The binder covers a patch of helices, strand and loops on a response regulator from Clostridia. Nonpolar and aromatic side chains form the middle of this surface, and several acidic ones lie around them.

The target sequence, which may be one domain of the protein: MLKTVLLIMRRASLAQGLMAKVQDAPGLQLCYEPDYANADVAIRSHLATGALLEVAEDGAQDIGFCLALCAWLREVTPHCRLMLMCPEGQAETVHRAIEAKRRGEIDDFVFYDVSLDYLAACLQSL

The starting design, a 78-residue minibinder: GARLIRKRISDYKELIIIYKKRIKILIKPIKALGGKDLIEDLNHVKYSQSKIAMYKRDIPIEKKRLKEEIAAGRGDDD

Computed backbone of the complex, before any changes:
């Protein structure tokens, strides 16, 4: 069974690296969506069952924005599992991600500075 | 304040769980892959072990600080 995970992130090079890493993995497909405002449409059009959202270290797509987007996605695409990718060095962002996971607002989170092998494994289990 | 200290203790406990899970997941591919990215994954295991050690060290320090805040009458809020 094919699992499609949507990569909602600003960093195209990270998305390309992940897609290349899993290109030979049977049963997993990654799709890149750089526009956070298109997340629900992209999840629906790709029949994605999971999404990885990059929480920006700076700028508009911070933890507050991403959690609000996740709340919307829980409403309109409730079968899509949600994972955040968070900056490890921002204690308040990490705290908010921990609490969001505890409250069921997201399914999991990971840090930026992981190996591609680890991140690919997380996406396969999502 | 005491509320902030409690948040840090709770977060450190969760981070220990997260890094332990990260180590468990990384060890399987290290055994399976035959060495091509083994050094990088091993470095991430070592990093995760050091973070766990750091949080295990810091939790009792923060618990002592919390007791001091409570004893000084500041146990409810910052």
């Amino acid at each position: 069974m094919l699992k499609t995970v949507l990569l909602i992130m600003r960093r195209a090079s990270l998305a390309q690296g992940l897609m290349a890493k899993v290109q030979d993995a049977p049963g997993l497909q990654l799709c890149y969506e750089p526009d956070y405002a298109n997340a629900d449409v992209a999840i629906r059009s790709h029949l994605a069952t999971g999404a990885l959202l990059e929480v920006a270290e700076d700028g508009a797509q911070d933890i507050g924005f991403c959690l609000a987007l996740c709340a919307w996605l829980r409403e309109v695409t409730p079968h899509c599992r949600l994972m955040l990718m968070c900056p490890e060095g921002q204690a308040e962002t990490v705290h908010r991600a921990i609490e969001a996971k505890r409250r069921g607002e997201i399914d999991d989170f990971v840090f930026y500075d992981v190996s591609l092998d680890y991140l690919a494994a997380c996406l396969q289990s999502l | 304040g005491a509320r902030l200290i409690r948040k840090r203790i709770s977060d450190y406990k969760e981070l220990i769980i997260i890094y332990k899970k990260r180590i468990k997941i990384l060890i399987k591919p290290i055994k399976a892959l035959g060495g091509k990215d083994l050094i990088e994954d091993l470095n991430h295991v070592k990093y995760s072990q050091s973070k766990i050690a750091m949080y295990k060290r810091d939790i009792p320090i923060e618990k002592k600080r919390l007791k001091e805040e409570i004893a000084a009458g500041r146990g409810d809020d910052d």

All structures and binding outcomes here come from computation, and none has been measured. Each variant carries mutations in the binder and is compared with the parent sequence, meaning the best design up to that point.

## Variant 1: position 47

Tyr47, in the binder's second helix, lies against target Glu88 and hydrogen-bonds to it. What happens when p.Tyr47Arg offers that acid a positive charge?

Result: The calculation strongly disfavors the variant. It finds no reliable placement for the binder, so there are no contacts to explain why.

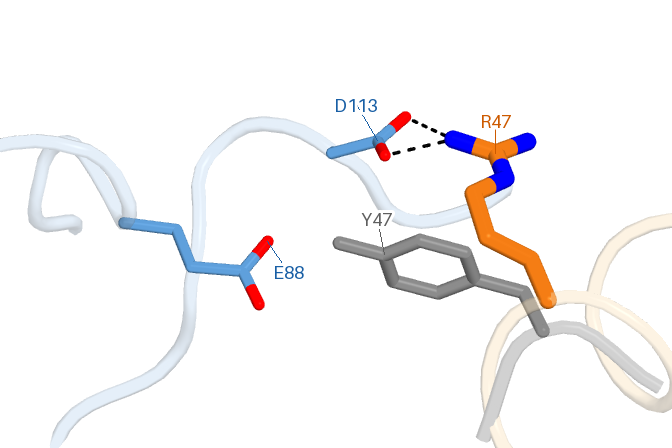
The mutation p.Tyr47Arg, with the old side chain in gray, the new one in orange, and target Glu88 and Asp113 in blue. Dashes in these pictures mark polar contacts in a single prediction; some don't hold up in repeat predictions, and the text doesn't count them.

## Variant 2: position 11

In the first helix, binder Asp11 hydrogen-bonds to target His95 and touches both it and Ile98, but sits near the like-charged Glu99. How does the nonpolar ring of p.Asp11Phe fare?

Result: It is heavily disfavored, and the binding arrangement becomes uncertain. Phenylalanine may be too bulky, and it cannot make the aspartate's hydrogen bond.

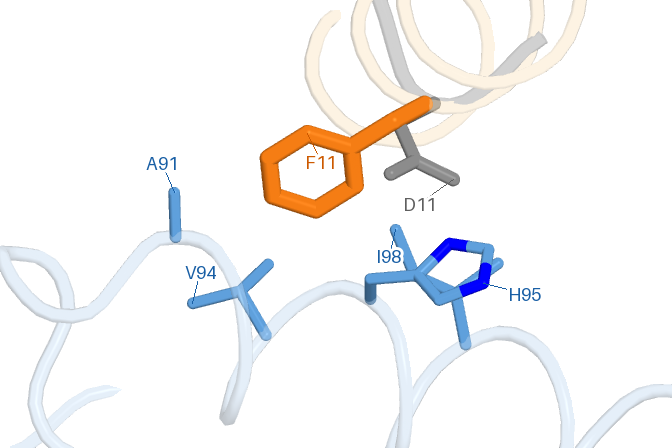
The p.Asp11Phe variant overlaid on the parent pose, with target Ala91, Val94, His95 and Ile98.

## Variant 3: position 18

Binder Ile18, in the first helix, rests on Phe109 of the target's strand. What does the larger side chain of p.Ile18Tyr do here?

Result: The mutation is favored by the calculation and joins the parent sequence. Tyr18 lies along target Phe109, Val110 and Phe111 and hydrogen-bonds to the Phe111 backbone, while binder Arg22 gains a bond to the backbone of target Asp113. In this parent, the benefit plausibly comes from a ring that covers the strand and a hydroxyl that reaches its backbone.

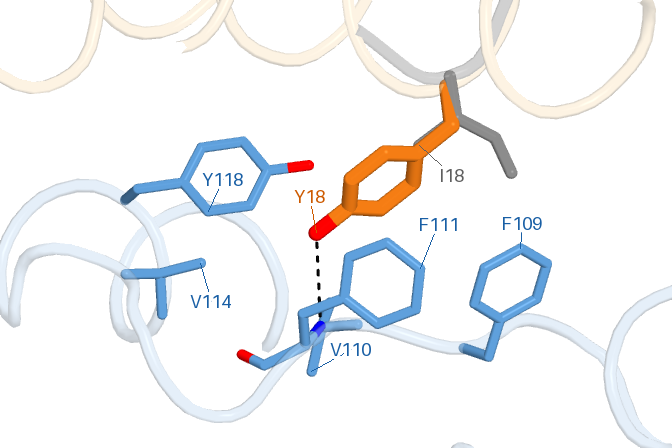
The p.Ile18Tyr site with target Phe109, Val110, Phe111, Val114 and Tyr118.

## Variant 4: position 30

Ile30, late in the binder's first helix, makes no lasting contact with the target. Does p.Ile30Trp matter?

Result: The variant is disfavored. Trp30 finds no steady partner either, and binder Glu40 and Asp41 lose their contacts with target Ser115. The large ring may act indirectly, by altering how the binder's helices sit together.

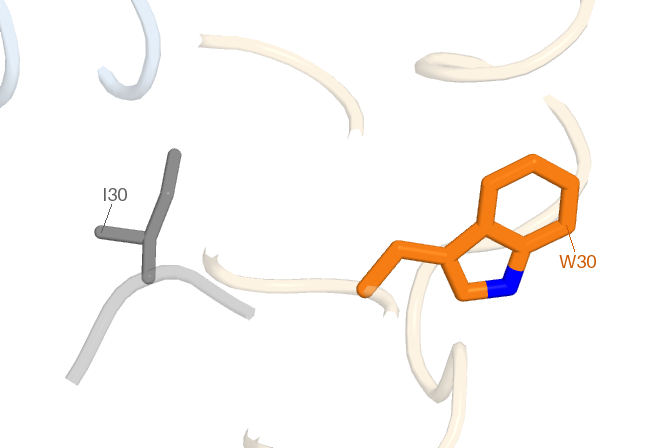
The p.Ile30Trp site, with the parent binder overlaid on the new pose and no target residue near enough to draw.

## Variant 5: position 11

Binder Asp11 still sits against target His95 and Ile98, close to Glu99. Can p.Asp11Gln, polar but uncharged, take its place?

Result: The calculation disfavors it by a wide margin and yields no dependable complex. Polarity alone seems insufficient, so the aspartate's length, its charge or both may matter.

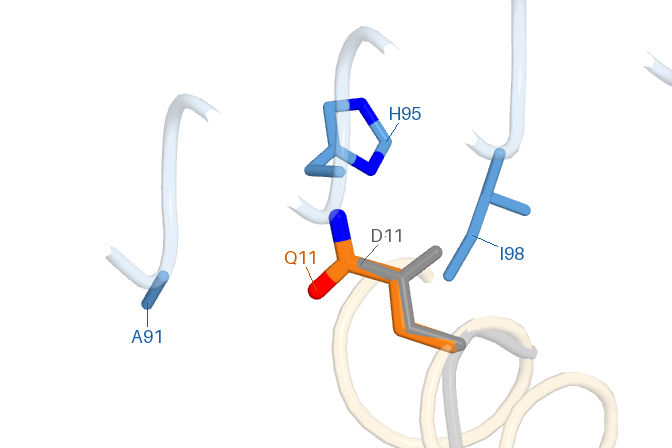
The p.Asp11Gln variant overlaid on the parent pose, with target Ala91, His95 and Ile98.

## Variant 6: positions 11 and 36

Here p.Asp11Ser shortens the side chain facing target His95 and Ile98, while p.Lys36Gln neutralizes a binder loop residue that only grazes target Asp117. How does the pair compare?

Result: Together they are strongly disfavored, and the binder cannot be placed with confidence. The earlier variants cast suspicion on the loss of Asp11, though the two effects cannot be separated.

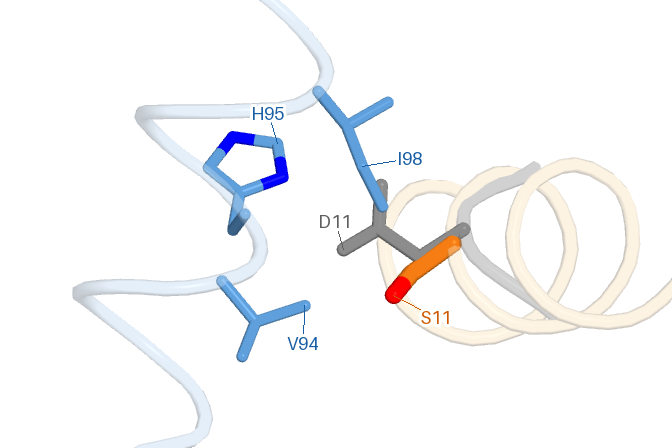
The p.Asp11Ser site overlaid on the parent pose, with target Val94, His95 and Ile98.

## Variant 7: position 7

Binder Lys7, early in the first helix, leans on target His95. Does p.Lys7Arg, which keeps the charge, make a difference?

Result: The calculation favors arginine, and it is carried forward. Arg7 keeps the His95 contact and adds a salt bridge to target Glu92. Its longer reach and broad charged tip probably make that pairing easier.

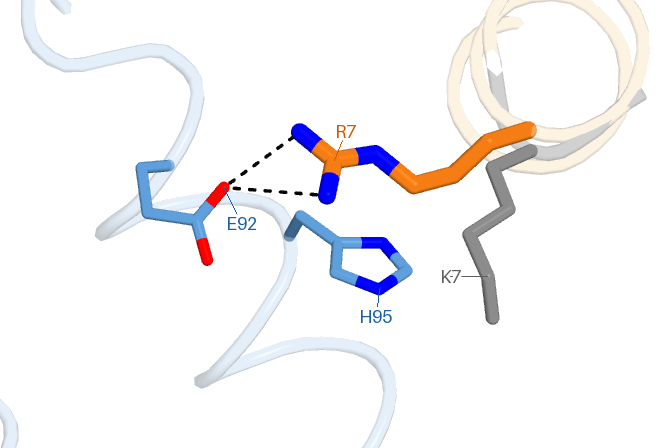
The p.Lys7Arg site with target Glu92 and His95.

## Variant 8: positions 15 and 37

Leu15, in the binder's first helix, nestles among target Val94, Ile98 and Phe111, and binder loop residue Asp37 just brushes target Asp117. What follows from p.Leu15Ile with p.Asp37Gln?

Result: The calculation has no real preference, so the parent sequence stays. Ile15 touches Val94 and Phe111 but misses Ile98, and Gln37 has no steady partner. Target Glu88 loses binder Tyr47 but gains packing from Tyr19 and a hydrogen bond from Tyr55, so the changes may cancel.

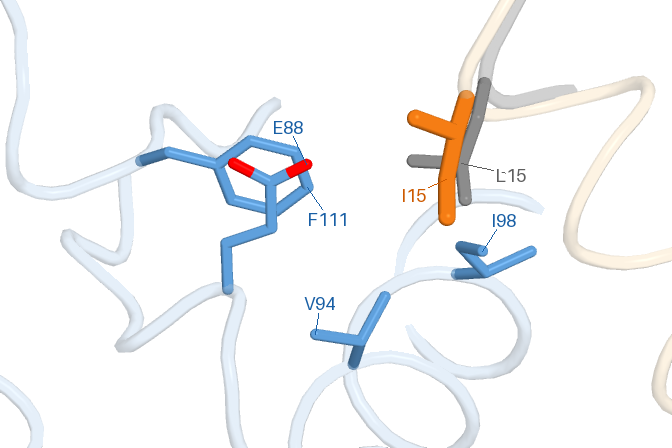
The p.Leu15Ile site with target Glu88, Val94, Ile98 and Phe111.

## Variant 9: position 15

Target Val94, Ile98 and Phe111 give binder Leu15 a nonpolar setting. How does that setting receive the aromatic ring of p.Leu15Phe?

Result: This mutation is sharply disfavored. Phe15 meets the same residues, but the binder shifts: its Tyr19 and Tyr47 lose their hydrogen bonds to target Glu88, and its Glu40 leaves target Ser115. The site appears to have room for leucine or isoleucine but little more.

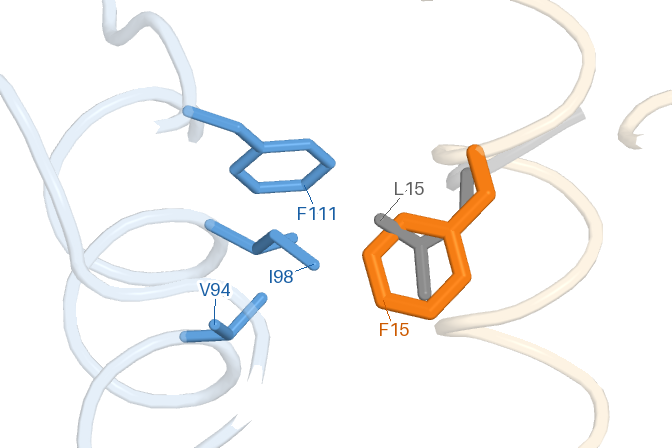
The p.Leu15Phe site with target Val94, Ile98 and Phe111.

## Variant 10: position 29

Binder Pro29 lies within the first helix and has no consistent target contact. What is the effect of p.Pro29Val?

Result: Valine is favored and enters the parent sequence. It touches target Asp117, although binder Arg22, Asp41 and His44 lose packing against target Val114, Asp117 and Ser115, respectively. Proline lacks the backbone NH that helices use for hydrogen bonding, so a more regular helix may contribute alongside the new contact.

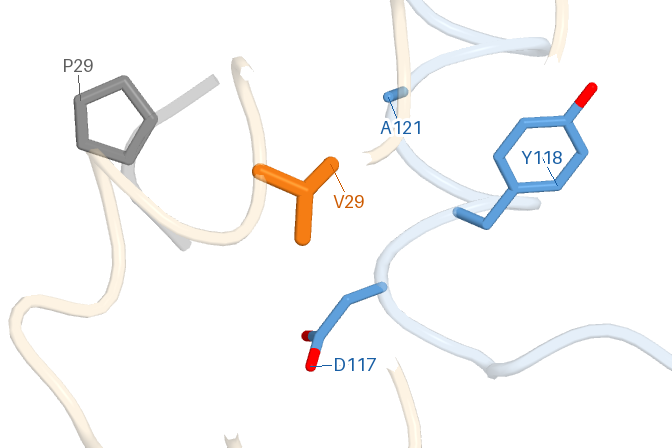
The p.Pro29Val site with target Asp117, Tyr118 and Ala121, the parent binder overlaid on the new pose.

## Variant 11: positions 11 and 40

Binder Asp11 contacts target His95 and Ile98, and binder Glu40, in the second helix, rests on target Ser115. What if p.Asp11Asn and p.Glu40Asn turn both acids into amides?

Result: The pair is strongly disfavored by the calculation. Asn11 keeps the packing and the His95 hydrogen bond, while Asn40 hardly reaches Ser115. These small contact changes do not explain so large a drop. Every variant lacking Asp11 fares poorly, which suggests its charge matters, but Asn40 may share the blame.

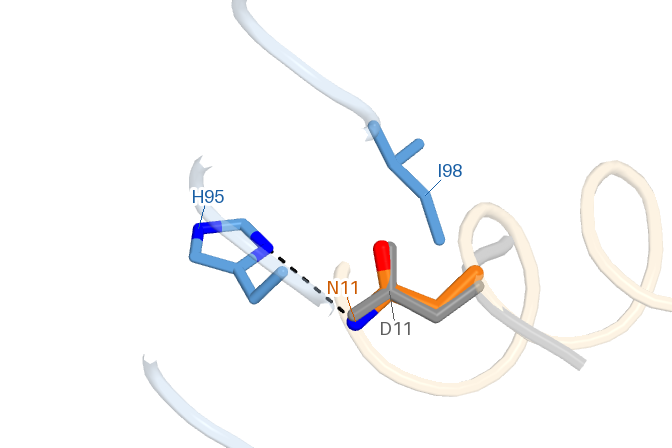
The p.Asp11Asn site with target His95 and Ile98.

## Variant 12: positions 25 and 40

Ile25, in the binder's first helix, touches target Tyr118, and binder Glu40 touches target Ser115. How do p.Ile25Tyr and p.Glu40Leu perform together?

Result: The calculation disfavors them. Tyr25 spreads across target Tyr118, Ala121, Cys122 and Ser125, hydrogen-bonding to the last, and Leu40 stays on Ser115. Binder Tyr47 loses its packing against target Glu88. The contacts offer no clear cause, and they show that a wider footprint need not improve predicted binding.

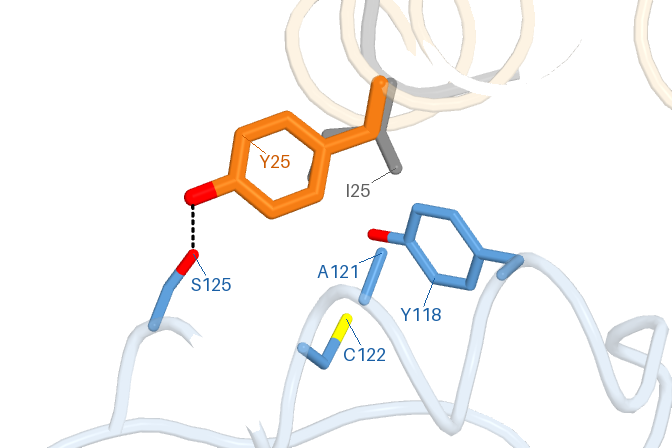
The p.Ile25Tyr site with target Tyr118, Ala121, Cys122 and Ser125.

## Variant 13: position 22

From the first helix, binder Arg22 lies against target Tyr118 and hydrogen-bonds to the backbone of target Asp113. What does p.Arg22Lys change?

Result: Lysine is neither favored nor disfavored, and arginine stays. Lys22 keeps the Tyr118 contact without the hydrogen bond, which suggests that this bond adds little.

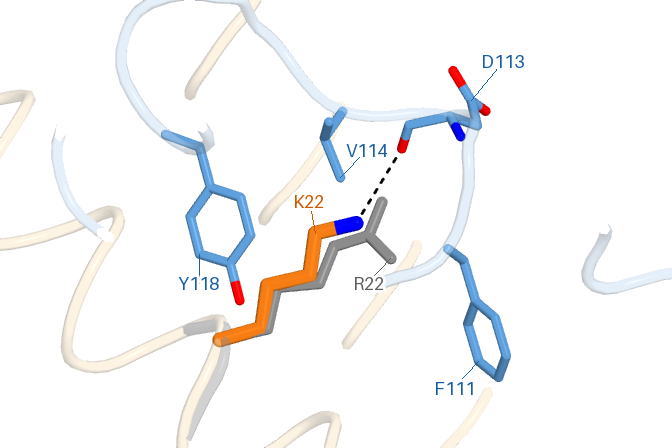
The p.Arg22Lys site with target Phe111, Asp113, Val114 and Tyr118.

## Variant 14: position 19

Binder Tyr19, in the first helix, hydrogen-bonds to target Glu88 and sets its ring against target Phe111. How does the positive charge of p.Tyr19Arg compare?

Result: It is heavily disfavored. Arg19 forms a salt bridge with Glu88 but gives up Phe111. Binder Tyr47 also stops packing against Glu88, while binder His44 gains a bond to the backbone of target Asp113. The new polar contacts apparently cannot replace the aromatic packing.

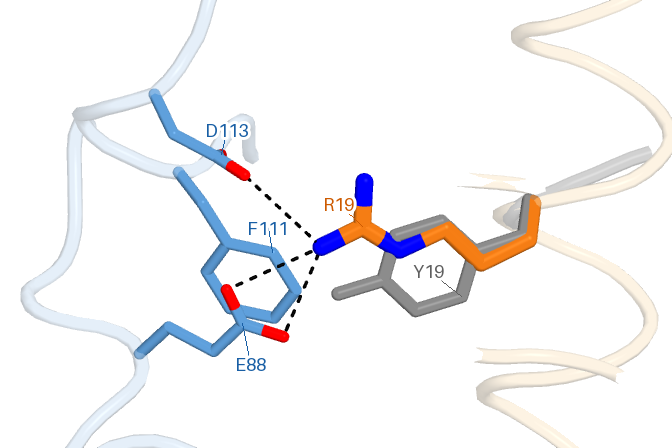
The p.Tyr19Arg site with target Glu88, Phe111 and Asp113.

## Variant 15: positions 7 and 40

Binder Arg7 pairs with target Glu92 and touches His95, while binder Glu40 meets target Ser115. Where do p.Arg7Thr and p.Glu40Tyr lead?

Result: The variant is disfavored by the calculation. Thr7 still touches His95 and Tyr40 still touches Ser115, but the salt bridge is gone. That loss is a likely cause, though Tyr40 is not tested alone.

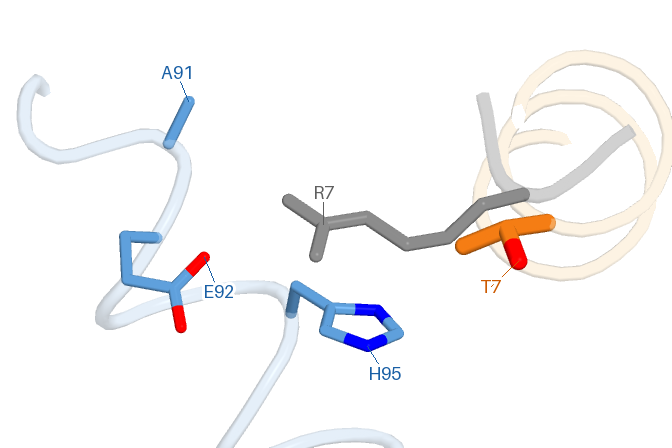
The p.Arg7Thr site with target Ala91, Glu92 and His95.

## Variant 16: positions 37 and 41

Binder Asp37, in the loop, and Asp41, in the second helix, both sit near target Asp117, and Asp41 hydrogen-bonds to target Ser115. What comes of p.Asp37Asn with p.Asp41Asn?

Result: The calculation favors the pair, and both join the parent sequence. Each asparagine hydrogen-bonds to Asp117, Asn41 keeps its bond to Ser115, and binder His44 regains contact with that serine. Replacing repelling charges with hydrogen-bond donors probably explains the gain, even though binder Glu40 now lies near Asp117. Neither mutation can be credited alone.

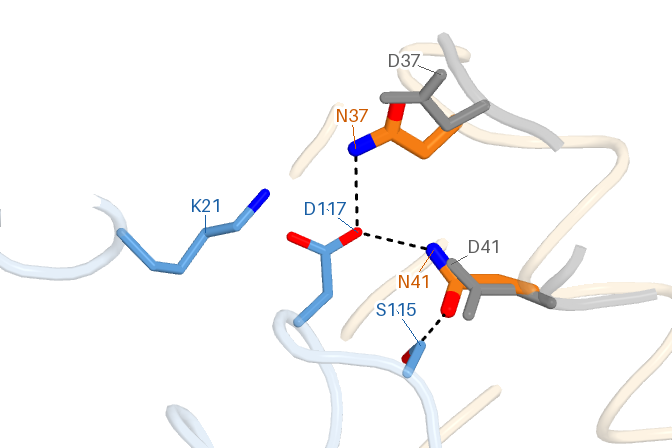
The p.Asp41Asn and p.Asp37Asn sites with target Lys21, Ser115 and Asp117.

## Variant 17: positions 18 and 47

Binder Tyr18 covers target Phe109 to Phe111 and bonds to the Phe111 backbone, while binder Tyr47 touches and bonds to target Glu88. What do p.Tyr18Ile and p.Tyr47Arg do in combination?

Result: The variant comes out about level and is not adopted. Ile18 reaches only Phe109, Arg47 forms a salt bridge with target Asp113, and binder His44 also touches that acid. Binder Tyr19 and Lys51 lose their bonds to Glu88, and binder Leu15 loses target Ile98.

Variants 1 and 3 would suggest a penalty, and the contacts do not clearly explain its absence. The mutations acquired since may make the interface more tolerant.

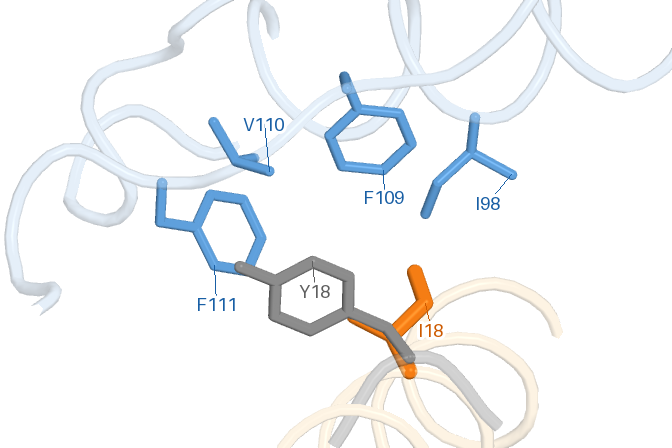
The p.Tyr18Ile site with target Ile98, Phe109, Val110 and Phe111.

## Variant 18: position 47

In the parent sequence, Tyr47 retains its packing and hydrogen bond with target Glu88. How is the much shorter side chain of p.Tyr47Asn judged?

Result: The calculation is essentially indifferent, and tyrosine remains. Asn47 has no stable target contact, while binder His44 gains one with target Asp113. Tyr47 seems dispensable in this parent, perhaps because binder Tyr19 and Lys51 still engage Glu88.

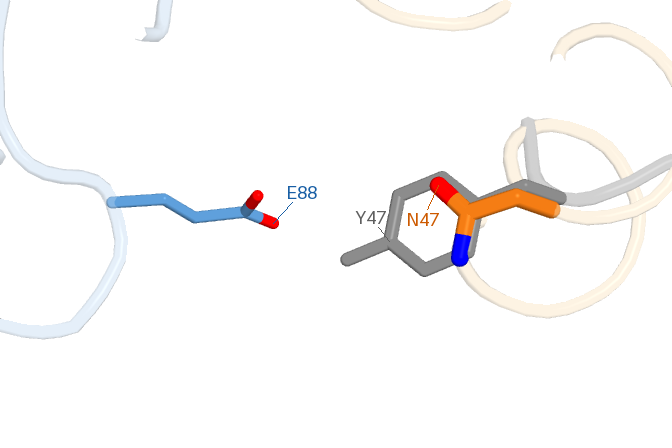
The p.Tyr47Asn site with target Glu88.

## Variant 19: position 22

Binder Arg22 touches target Tyr118 and bonds to the backbone of target Asp113. What happens when p.Arg22Glu reverses its charge?

Result: Neither sequence is clearly favored, so the parent stands. Glu22 loses the backbone bond but stays against Tyr118, and binder Glu40 loses contact with target Ser115. Arginine, lysine and glutamate can all lay a carbon chain against the ring, which may matter more than their charge.

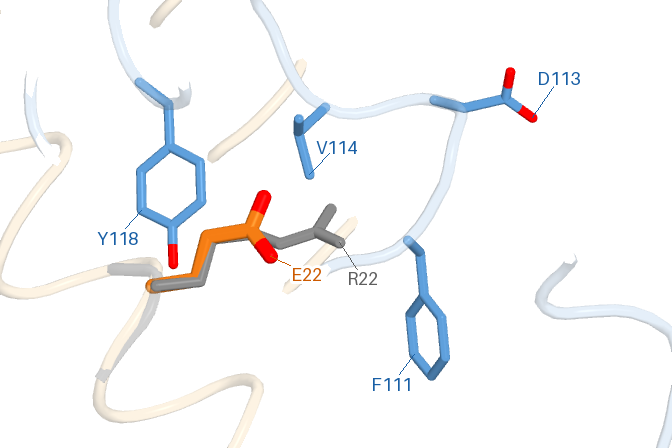
The p.Arg22Glu site with target Phe111, Asp113, Val114 and Tyr118.

## What the target wants

The best design overall: GARLIRRRISDYKELIIYYKKRIKILIKVIKALGGKNLIENLNHVKYSQSKIAMYKRDIPIEKKRLKEEIAAGRGDDD

It carries p.Lys7Arg, p.Ile18Tyr, p.Pro29Val, p.Asp37Asn and p.Asp41Asn. The calculation strongly favors it over the starting design and predicts its interface with confidence.

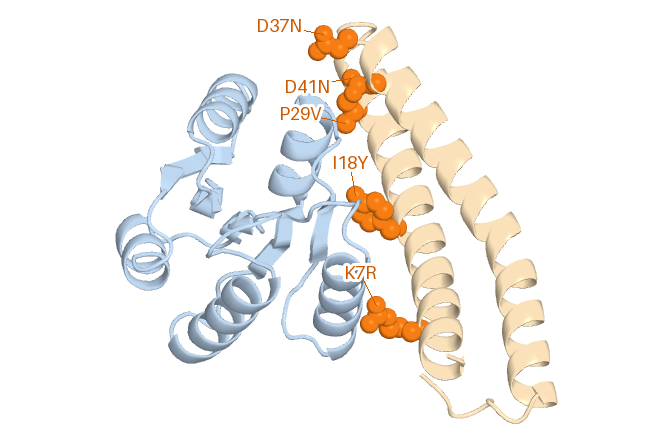
The whole final complex, with the target in pale blue, the binder in pale orange, and side chains that differ from the start as orange spheres.

At the nonpolar center, the predictions favor an aliphatic side chain of leucine's size at binder position 15, against target Val94, Ile98 and Phe111. They favor tyrosine at 19, linking target Phe111 and Glu88. Tyrosine at 18 suits the target's strand, though its advantage may depend on the rest of the sequence.

Around that center, the predictions favor aspartate at binder position 11 beside target His95, arginine at 7 to reach target Glu92, and asparagines together at 37 and 41 to bond with target Asp117. Valine is preferred to proline at 29. Position 22 accepts long side chains of either charge, and 47 tolerates change in the final design, although arginine there is strongly disfavored in the starting one.

The predictions argue against replacing binder Asp11, putting phenylalanine at 15 or tryptophan at 30, and trading the ring of Tyr19 for a salt bridge. They also count against leaving acids at both 37 and 41, facing the target's Asp117.